The target is Protein yippee-like, from Bilateria.

Target sequence: TPIIYLPRSHRTYSCVHCRAHLARHEELISKSFQGSHGRAYLFNSVVNVGCGPAEQRLLLTGLHSVADIFCQSCKTTLGWKYEQAFESSQKYKEGKFIIEMSHMVKENGWD

Starting nanobody, numbered sequentially along the chain: EVQLVESGGGVVQPGGSLRLSCVASRISISTLIIAWYRQTPGNQRDWLATIADTGSTYYADSVKGRFTVSRDNAKNTVYLQMNSLRPEDTALYYCRDQTRGYWGQGTLVTVSS

Predicted complex (target, then binder):
């Protein structure tokens, strides 16, 4: 799959290892999540990520179907995608992406 | 630890409007994902709306178009604006910190003539 480039005028996040673009700041939903290695951000949409198989996991917020995600370019682990949430209050996460802060850097458009 | 207090409930006629407040203490609302729920006697709490720390909002189909959730970080408060109220909206309304699971005490809304 071809690598997608985000507009340089927008604030963006990139893969820490290979600097492939991952997300625009305007797609950020929340900074208040936790991943395996610290804080994680929830995004409405991302680019240049691949998904692993979806698996059911029982999280503190209830049963979810999630798929691990990785950088399409360099294959480094990034976080996960919420495929399904079975509790109504958690359905806002469906189709959304978690990227751990440790796997990304701010690029273009910041200050 | 996190403390949430709802207010603004009361008695209102059908078709009326009411704004509920959810005030946080001991933590900044700017770091919280807040949801509103309601509960009628003998039933589970029903999710109504969520507002993320970035301001993104999500609504249950039953209230979409009538209810609006918003936040005012300077007042450490999340609001639920309820318009076109119906008798079936009568319930105890709660706000909840969706990350840590803390609930407020609830505020009663009664819609009746």
């Amino acid at each position: 799959t071809p690598i997608i480039y985000l507009p340089r005028s927008h604030r963006t996040y990139s893969c820490v290892h290979c600097r492939a673009h991952l997300a625009r700041h305007e797609e950020l939903i929340s900074k208040s999540f936790q991943g395996s290695h610290g804080r994680a951000y929830l995004f409405n949409s991302v680019v240049n990520v691949g998904c692993g198989p979806a698996e059911q996991r029982l999280l503190l917020t209830g049963l979810h179907s999630v798929a691990d995600i990785f950088c399409q370019s360099c294959k480094t682990t990034l976080g996960w995608k919420y495929e399904q949430a079975f509790e109504s209050s958690q359905k806002y996460k469906e189709g959304k992406f978690i990227i751990e802060m440790s796997h990304m850097v701010k690029e273009n458009g910041w200050d | 630890e996190v403390q949430l207090v709802e207010s603004g409930g009361g008695v209102v006629q059908p078709g009326g409007s009411l704004r509920l407040s959810c005030v946080a203490s001991r933590i900044s609302i700017s770091t919280l994902i807040i949801a509103w729920y309601r509960q009628t006697p003998g039933n589970q709490r029903d999710w109504l709306a969520t507002i993320a720390d970035t301001g993104s909002t999500y609504y249950a189909d039953s209230v979409k178009g009538r209810f609006t959730v918003s936040r005012d970080n300077a007042k450490n408060t999340v609001y639920l604006q309820m318009n076109s109220l119906r008798p079936e909206d009568t319930a105890l309304y709660y706000c909840r910190d969706q990350t840590r699971g803390y609930w407020g005490q609830g505020t009663l809304v009664t819609v009746s003539s």

All structures and binding effects here are model predictions, and experiments might show otherwise.

The complex formed by the target and the binder bearing p.Leu32Val is predicted to be tighter than with the starting design. In CDR1, leucine makes no lasting contact, and the shorter valine only grazes target Ser32. Elsewhere, binder Tyr58 gains contact with target Ile29, while binder Tyr37 loses its hydrogen bond to target Ser89. These shifts do not clearly explain the gain. This mutant becomes the working design.

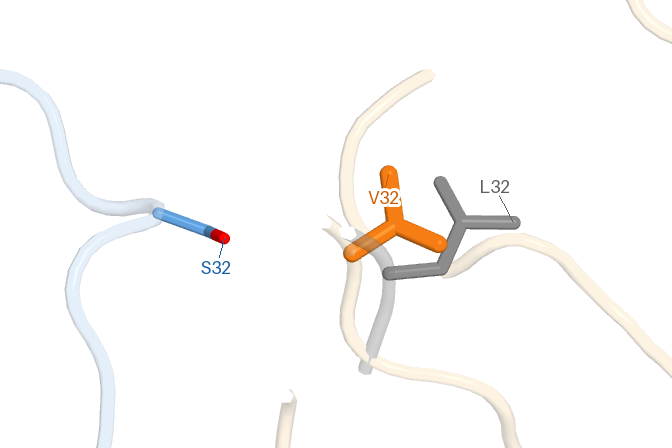
Mutation p.Leu32Val near target Ser32, with the old side chain gray, the new one orange and the target blue. Throughout, dashed lines are the polar contacts of just the one model drawn; some don't hold up in repeat predictions, and the text doesn't count them.

If p.Asp53Gly, p.Thr54Glu and p.Thr99Arg are applied together, predicted binding falls sharply, and the mutant is dropped. In the working design's CDR2, Asp53 hydrogen-bonds to target Ser30, Ser32 and the Lys31 backbone, and Thr54 rests against target Leu28 and Ile29. Thr99 in CDR3 only brushes target Ser32. The mutant cannot be placed reliably, so loss of the aspartate's polar network is a plausible but unconfirmed cause.

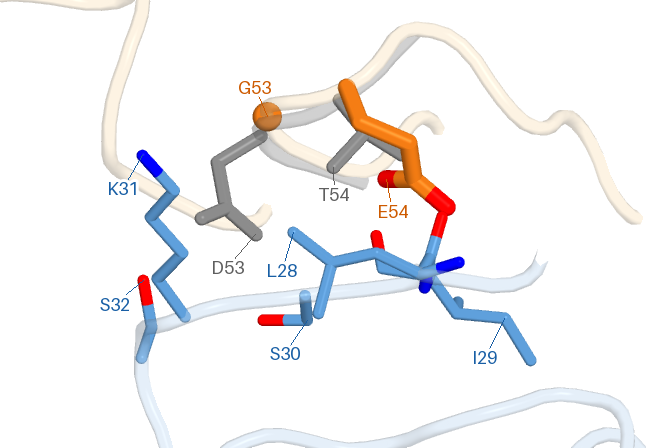
Mutations p.Asp53Gly and p.Thr54Glu, laid onto the earlier pose beside target residues Leu28 to Ser32.

Predicted affinity following p.Arg100Tyr turns out essentially unchanged. Neither side chain at this CDR3 position engages the target steadily, which may be why trading a charge for a ring matters little here. The working design keeps arginine.

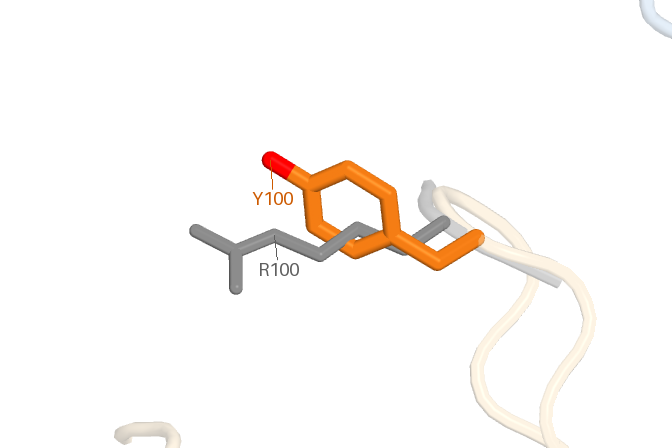
Mutation p.Arg100Tyr, with no target residue close enough to draw.

With p.Ile33Leu, the modelled complex is about as tight as with the working design. This CDR1 side chain gives up target Ser30 and Phe33 for target Tyr92, apparently an even exchange. Isoleucine stays.

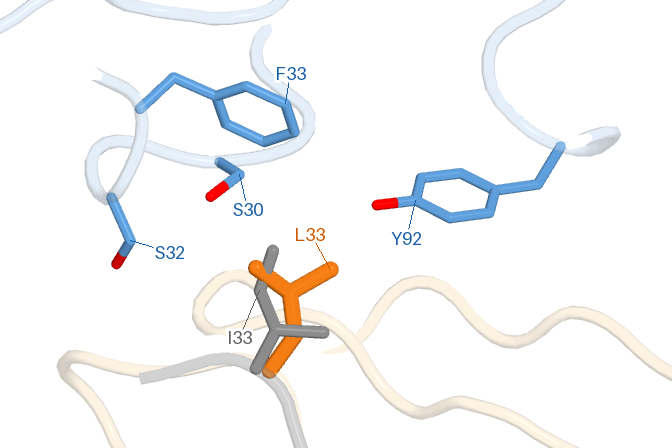
Mutation p.Ile33Leu among target Ser30, Ser32, Phe33 and Tyr92.

If p.Ala52Val is applied, binding is expected to go up. Alanine in CDR2 reaches only target Ile29, whereas valine also meets target Tyr92, suggesting that added hydrophobic bulk fills space between them. Binder Ile33 gains contact with target Ser32, though binder Tyr58 leaves target Ile29. The mutation is carried forward.

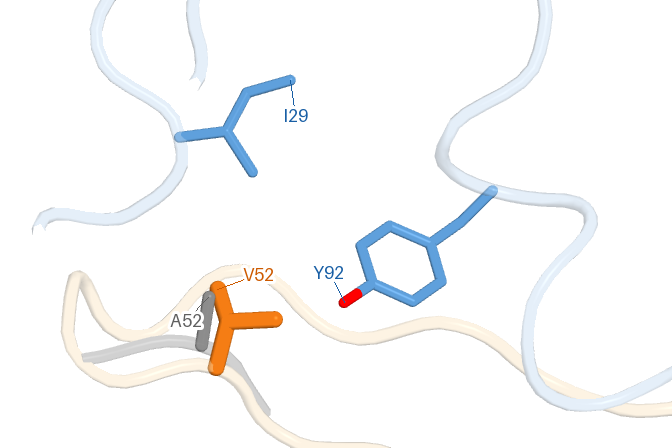
Mutation p.Ala52Val beside target Ile29 and Tyr92.

Computed affinity following p.Val52Ile and p.Tyr58Ser turns out much lower. Isoleucine keeps valine's partners, but serine at CDR2 position 58 loses the ring's contact with target Tyr92. That loss is the likelier cause, although the pairing leaves it unproven. Neither mutation is kept.

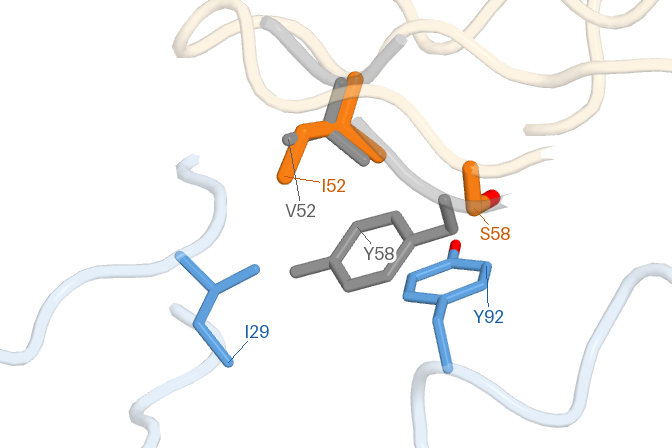
Mutations p.Val52Ile and p.Tyr58Ser with target Ile29 and Tyr92.

The complex bearing p.Thr31Ser, p.Thr50Gly and p.Thr54Ser is predicted to be far looser, and the working design stands. Binder position 31 retains its backbone hydrogen bond to target Ser32, while Gly50 loses a faint touch on target Ser89. Binder Ser54 still bonds to the target Ile29 backbone but no longer reaches target Leu28. These modest losses do not fully explain so large a drop.

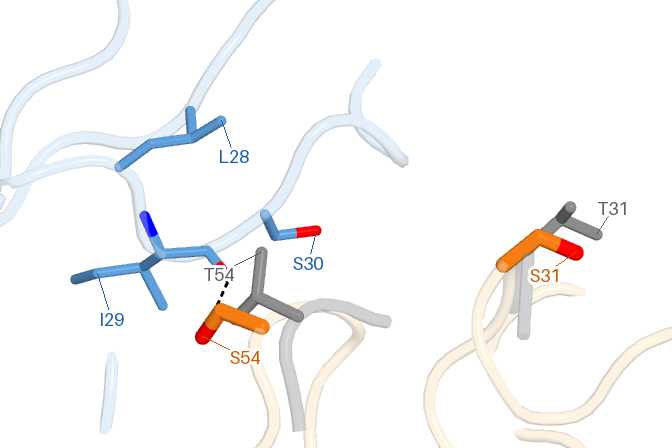
Mutations p.Thr54Ser and p.Thr31Ser near target Leu28, Ile29 and Ser30.

If p.Thr31Ile, p.Ser56Tyr and p.Arg100Tyr are applied, modelled binding rises. The binder backbone at position 31, already bonded to target Ser32, now also bonds to target Arg39. In CDR2, Tyr56 lies against target Ile29, where serine had no partner. Binder Tyr100 meets target Gln34 and hydrogen-bonds to target Arg39, and binder Gln98 gains a bond to target Gln90. Since p.Arg100Tyr was neutral alone, its new contacts seem to depend on its surroundings. All three mutations enter the working design.

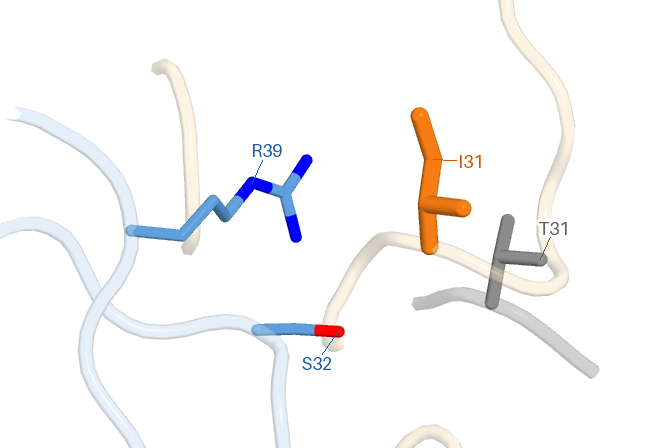
Mutation p.Thr31Ile with target Ser32 and Arg39.

Predicted affinity following p.Ile33Leu and p.Thr99Ala turns out much lower. Leucine holds target Phe33 but releases target Ser32. Alanine loses the hydrogen bonds that Thr99 now makes to the target Ser32 backbone and to target Gln34. Because the leucine was tolerated earlier, suspicion falls mainly on removing the threonine. Both mutations are discarded.

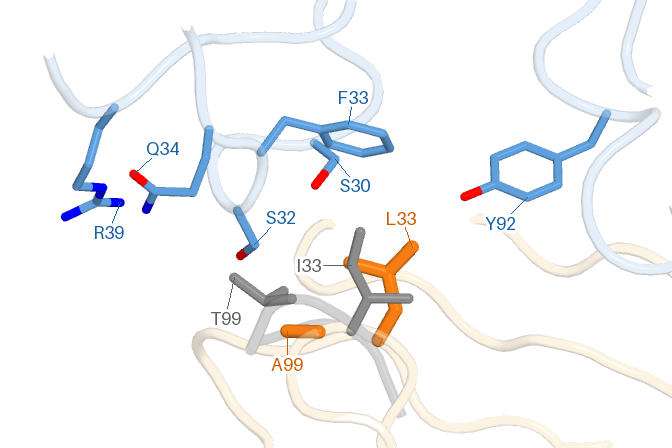
Mutations p.Ile33Leu and p.Thr99Ala near target Ser32, Phe33 and Gln34.

With p.Ile31Leu, p.Tyr58Phe and p.Gln98Ser, the complex is expected to be looser, so none is retained. Phenylalanine preserves the contact with target Tyr92. However, binder Leu31 loses the backbone bond to target Arg39, and binder Ser98 appears too short to reach target Gln90. Several neighbouring contacts with target Ser32 also lapse.

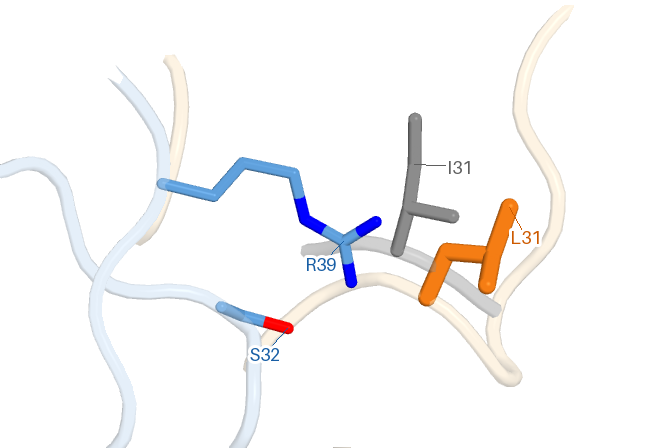
Mutation p.Ile31Leu with target Ser32 and Arg39.

If p.Ile33Val, p.Tyr58Phe and p.Tyr100Arg are applied, predicted binding goes down. Valine only skims target Ser32 and Phe33, which isoleucine meets firmly, while phenylalanine again keeps target Tyr92. Arginine loses tyrosine's hold on target Gln34 and Arg39, and its positive charge is probably a poor match for the latter. The working design is unchanged.

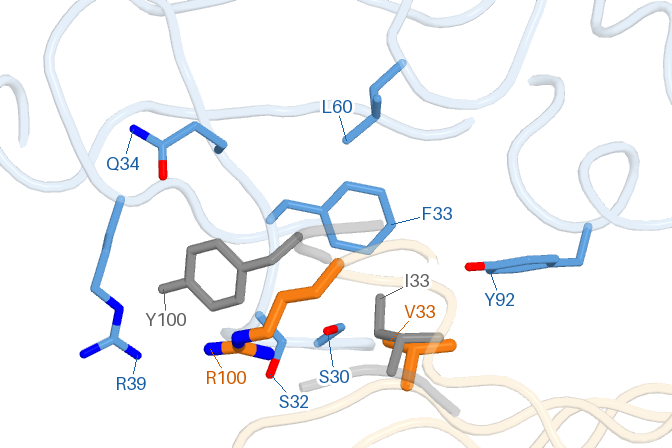
Mutations p.Ile33Val and p.Tyr100Arg near target Ser32, Phe33, Gln34 and Arg39.

Computed affinity following p.Val32Leu and p.Val52Ala turns out lower. Leucine loses the backbone bond that binder Val32 has acquired to target Ser32, and alanine touches target Ile29 in place of Tyr92. This double reversion agrees with the earlier single mutants, and both valines stay.

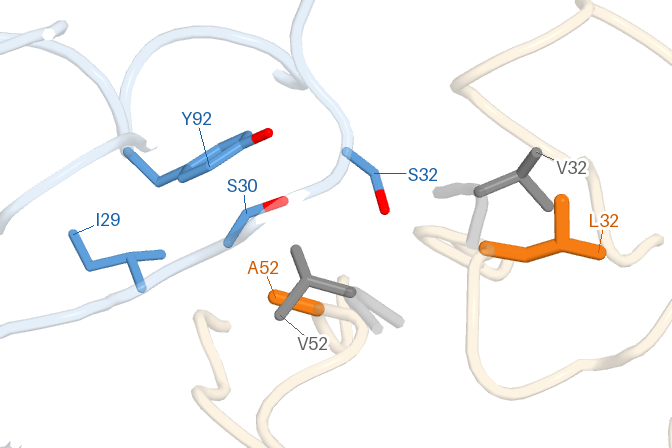
Mutations p.Val52Ala and p.Val32Leu near target Ile29, Ser32 and Tyr92.

The complex bearing p.Gln98Leu and p.Tyr100Leu is modelled as far looser. Leucine side chains cannot hydrogen-bond: binder position 98 loses its bond to target Gln90, and position 100 disengages from target Gln34 and Arg39. Hydrophobic bulk seems a poor substitute against these polar partners, and the mutant is set aside.

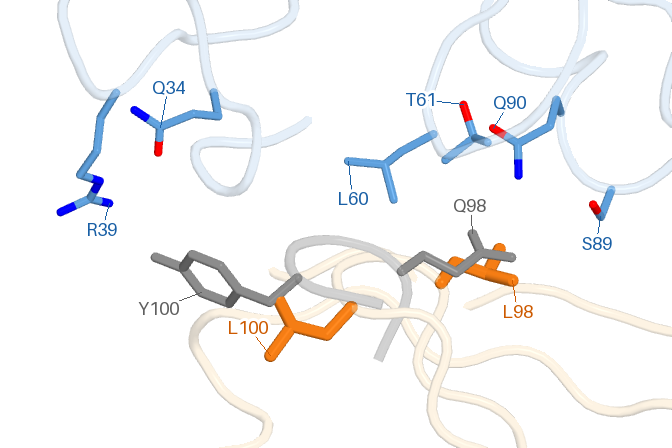
Mutations p.Gln98Leu and p.Tyr100Leu near target Gln34, Arg39 and Gln90.

If p.Tyr56Ser is applied, binding is predicted to go down. Serine cannot replace the ring's contact with target Ile29, and binder Thr99 loses its backbone bond to target Gln34. This lone reversion shows that Tyr56 contributes in its own right, probably by covering the hydrophobic isoleucine. Tyrosine stays.

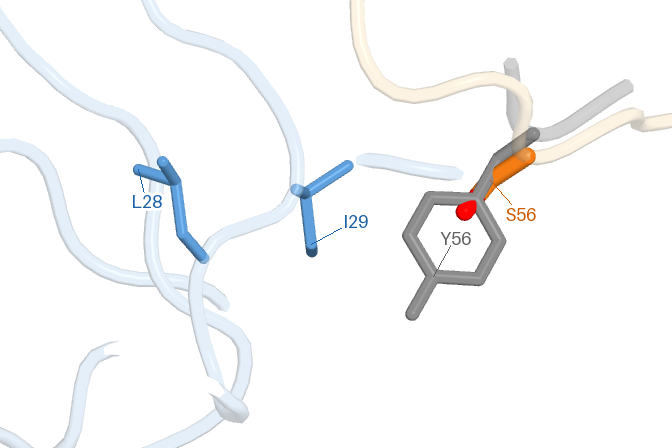
Mutation p.Tyr56Ser beside target Leu28 and Ile29.

Modelled affinity following p.Val52Leu and p.Arg96Pro turns out higher. Valine by now touches only target Tyr92, whereas the longer leucine spans target Ile29 and Tyr92. Proline in CDR3 gives up arginine's glancing contact with target Leu60, and binder Tyr37 regains its bond to target Ser89. Better filling at position 52 is plausible, but proline may also help by stiffening the loop. Both mutations are carried forward.

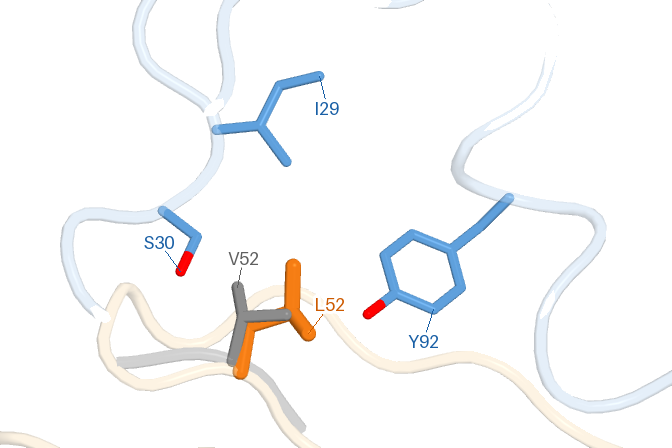
Mutation p.Val52Leu with target Ile29, Ser30 and Tyr92.

With p.Ile31Val, p.Ile33Arg and p.Tyr56Glu, the predicted complex is looser. Binder Val31 loses the backbone bonds to target Ser32 and Arg39, and binder Glu56 abandons target Ile29. Arginine adds hydrogen bonds to target Ser32 and Tyr92, but brings its charge close to the similarly charged target Lys93. The new bonds apparently fail to offset these costs, and the mutant is dropped.

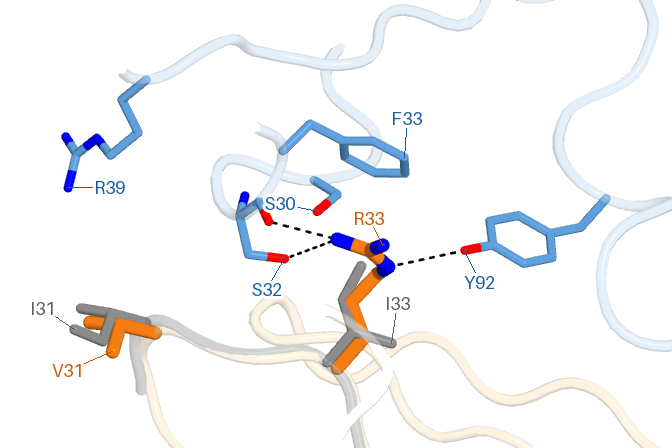
Mutations p.Ile33Arg and p.Ile31Val near target Ser32, Phe33, Arg39 and Tyr92.

If p.Ile31Thr, p.Ile33Phe and p.Tyr58Leu are applied, expected binding falls steeply. Threonine loses the backbone bond to target Arg39, phenylalanine extends its contacts to target Ser30, and leucine still meets target Tyr92. Elsewhere, binder Tyr37, Gln98 and Thr99 lose hydrogen bonds, suggesting a wider disturbance that cannot be assigned to one mutation. None is kept.

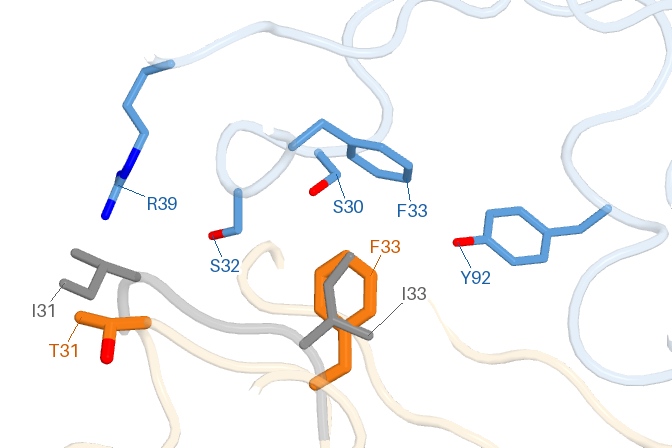
Mutations p.Ile33Phe and p.Ile31Thr near target Ser30, Ser32, Phe33 and Arg39.

Predicted affinity following p.Gln98Gly turns out much lower. Glutamine leans on target Thr61 and hydrogen-bonds to target Gln90, while glycine retains only a faint touch on Thr61. Binder Ile31, Thr99 and Tyr100 also lose contacts, so the glutamine probably steadies the surrounding interface. It stays in place.

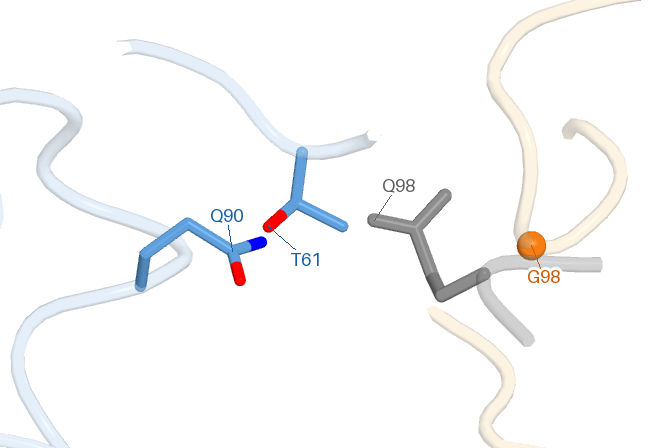
Mutation p.Gln98Gly with target Thr61 and Gln90.

The best design overall carries p.Thr31Ile, p.Leu32Val, p.Ala52Leu, p.Ser56Tyr, p.Arg96Pro and p.Arg100Tyr. It is predicted to bind far more tightly than the start, through a confidently modelled interface.

Final sequence: EVQLVESGGGVVQPGGSLRLSCVASRISISIVIIAWYRQTPGNQRDWLATILDTGYTYYADSVKGRFTVSRDNAKNTVYLQMNSLRPEDTALYYCPDQTYGYWGQGTLVTVSS

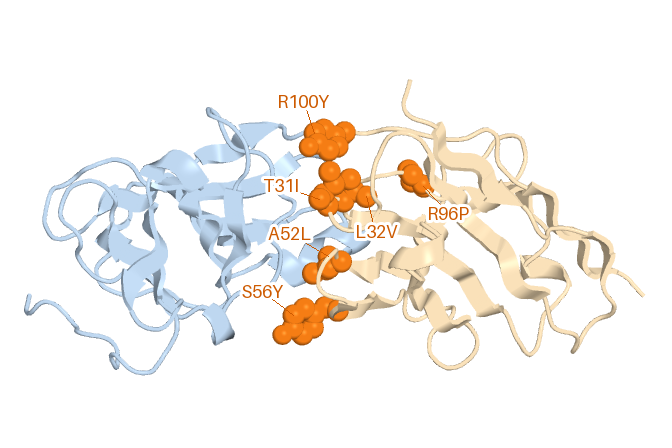
The final complex, with the target pale blue, the binder pale orange and the side chains that differ from the start as orange spheres.

The predictions favor a binder that covers target Ile29 and Tyr92 with hydrophobic surface, here from Leu52, Tyr56 and Tyr58. Along the target loop from Ile29 to Gln34, they favor the hydrogen bonds of binder Asp53, Thr54 and Thr99, with isoleucine at 31, valine at 32 and a medium aliphatic side chain at 33. Binder Gln98 supplies the polar reach to target Gln90, and Tyr100 engages target Gln34 and Arg39 in the right surroundings. Framework Tyr37 and Trp47, never mutated, meet the target helix around Ser89.

The clearest things to avoid are removing the glutamine side chain at binder position 98 and shrinking positions 52 or 56. Evidence from combined mutants also argues against a small residue at 58, stripping polar groups from 53 or 99, and placing positive charge near target Arg39 or Lys93.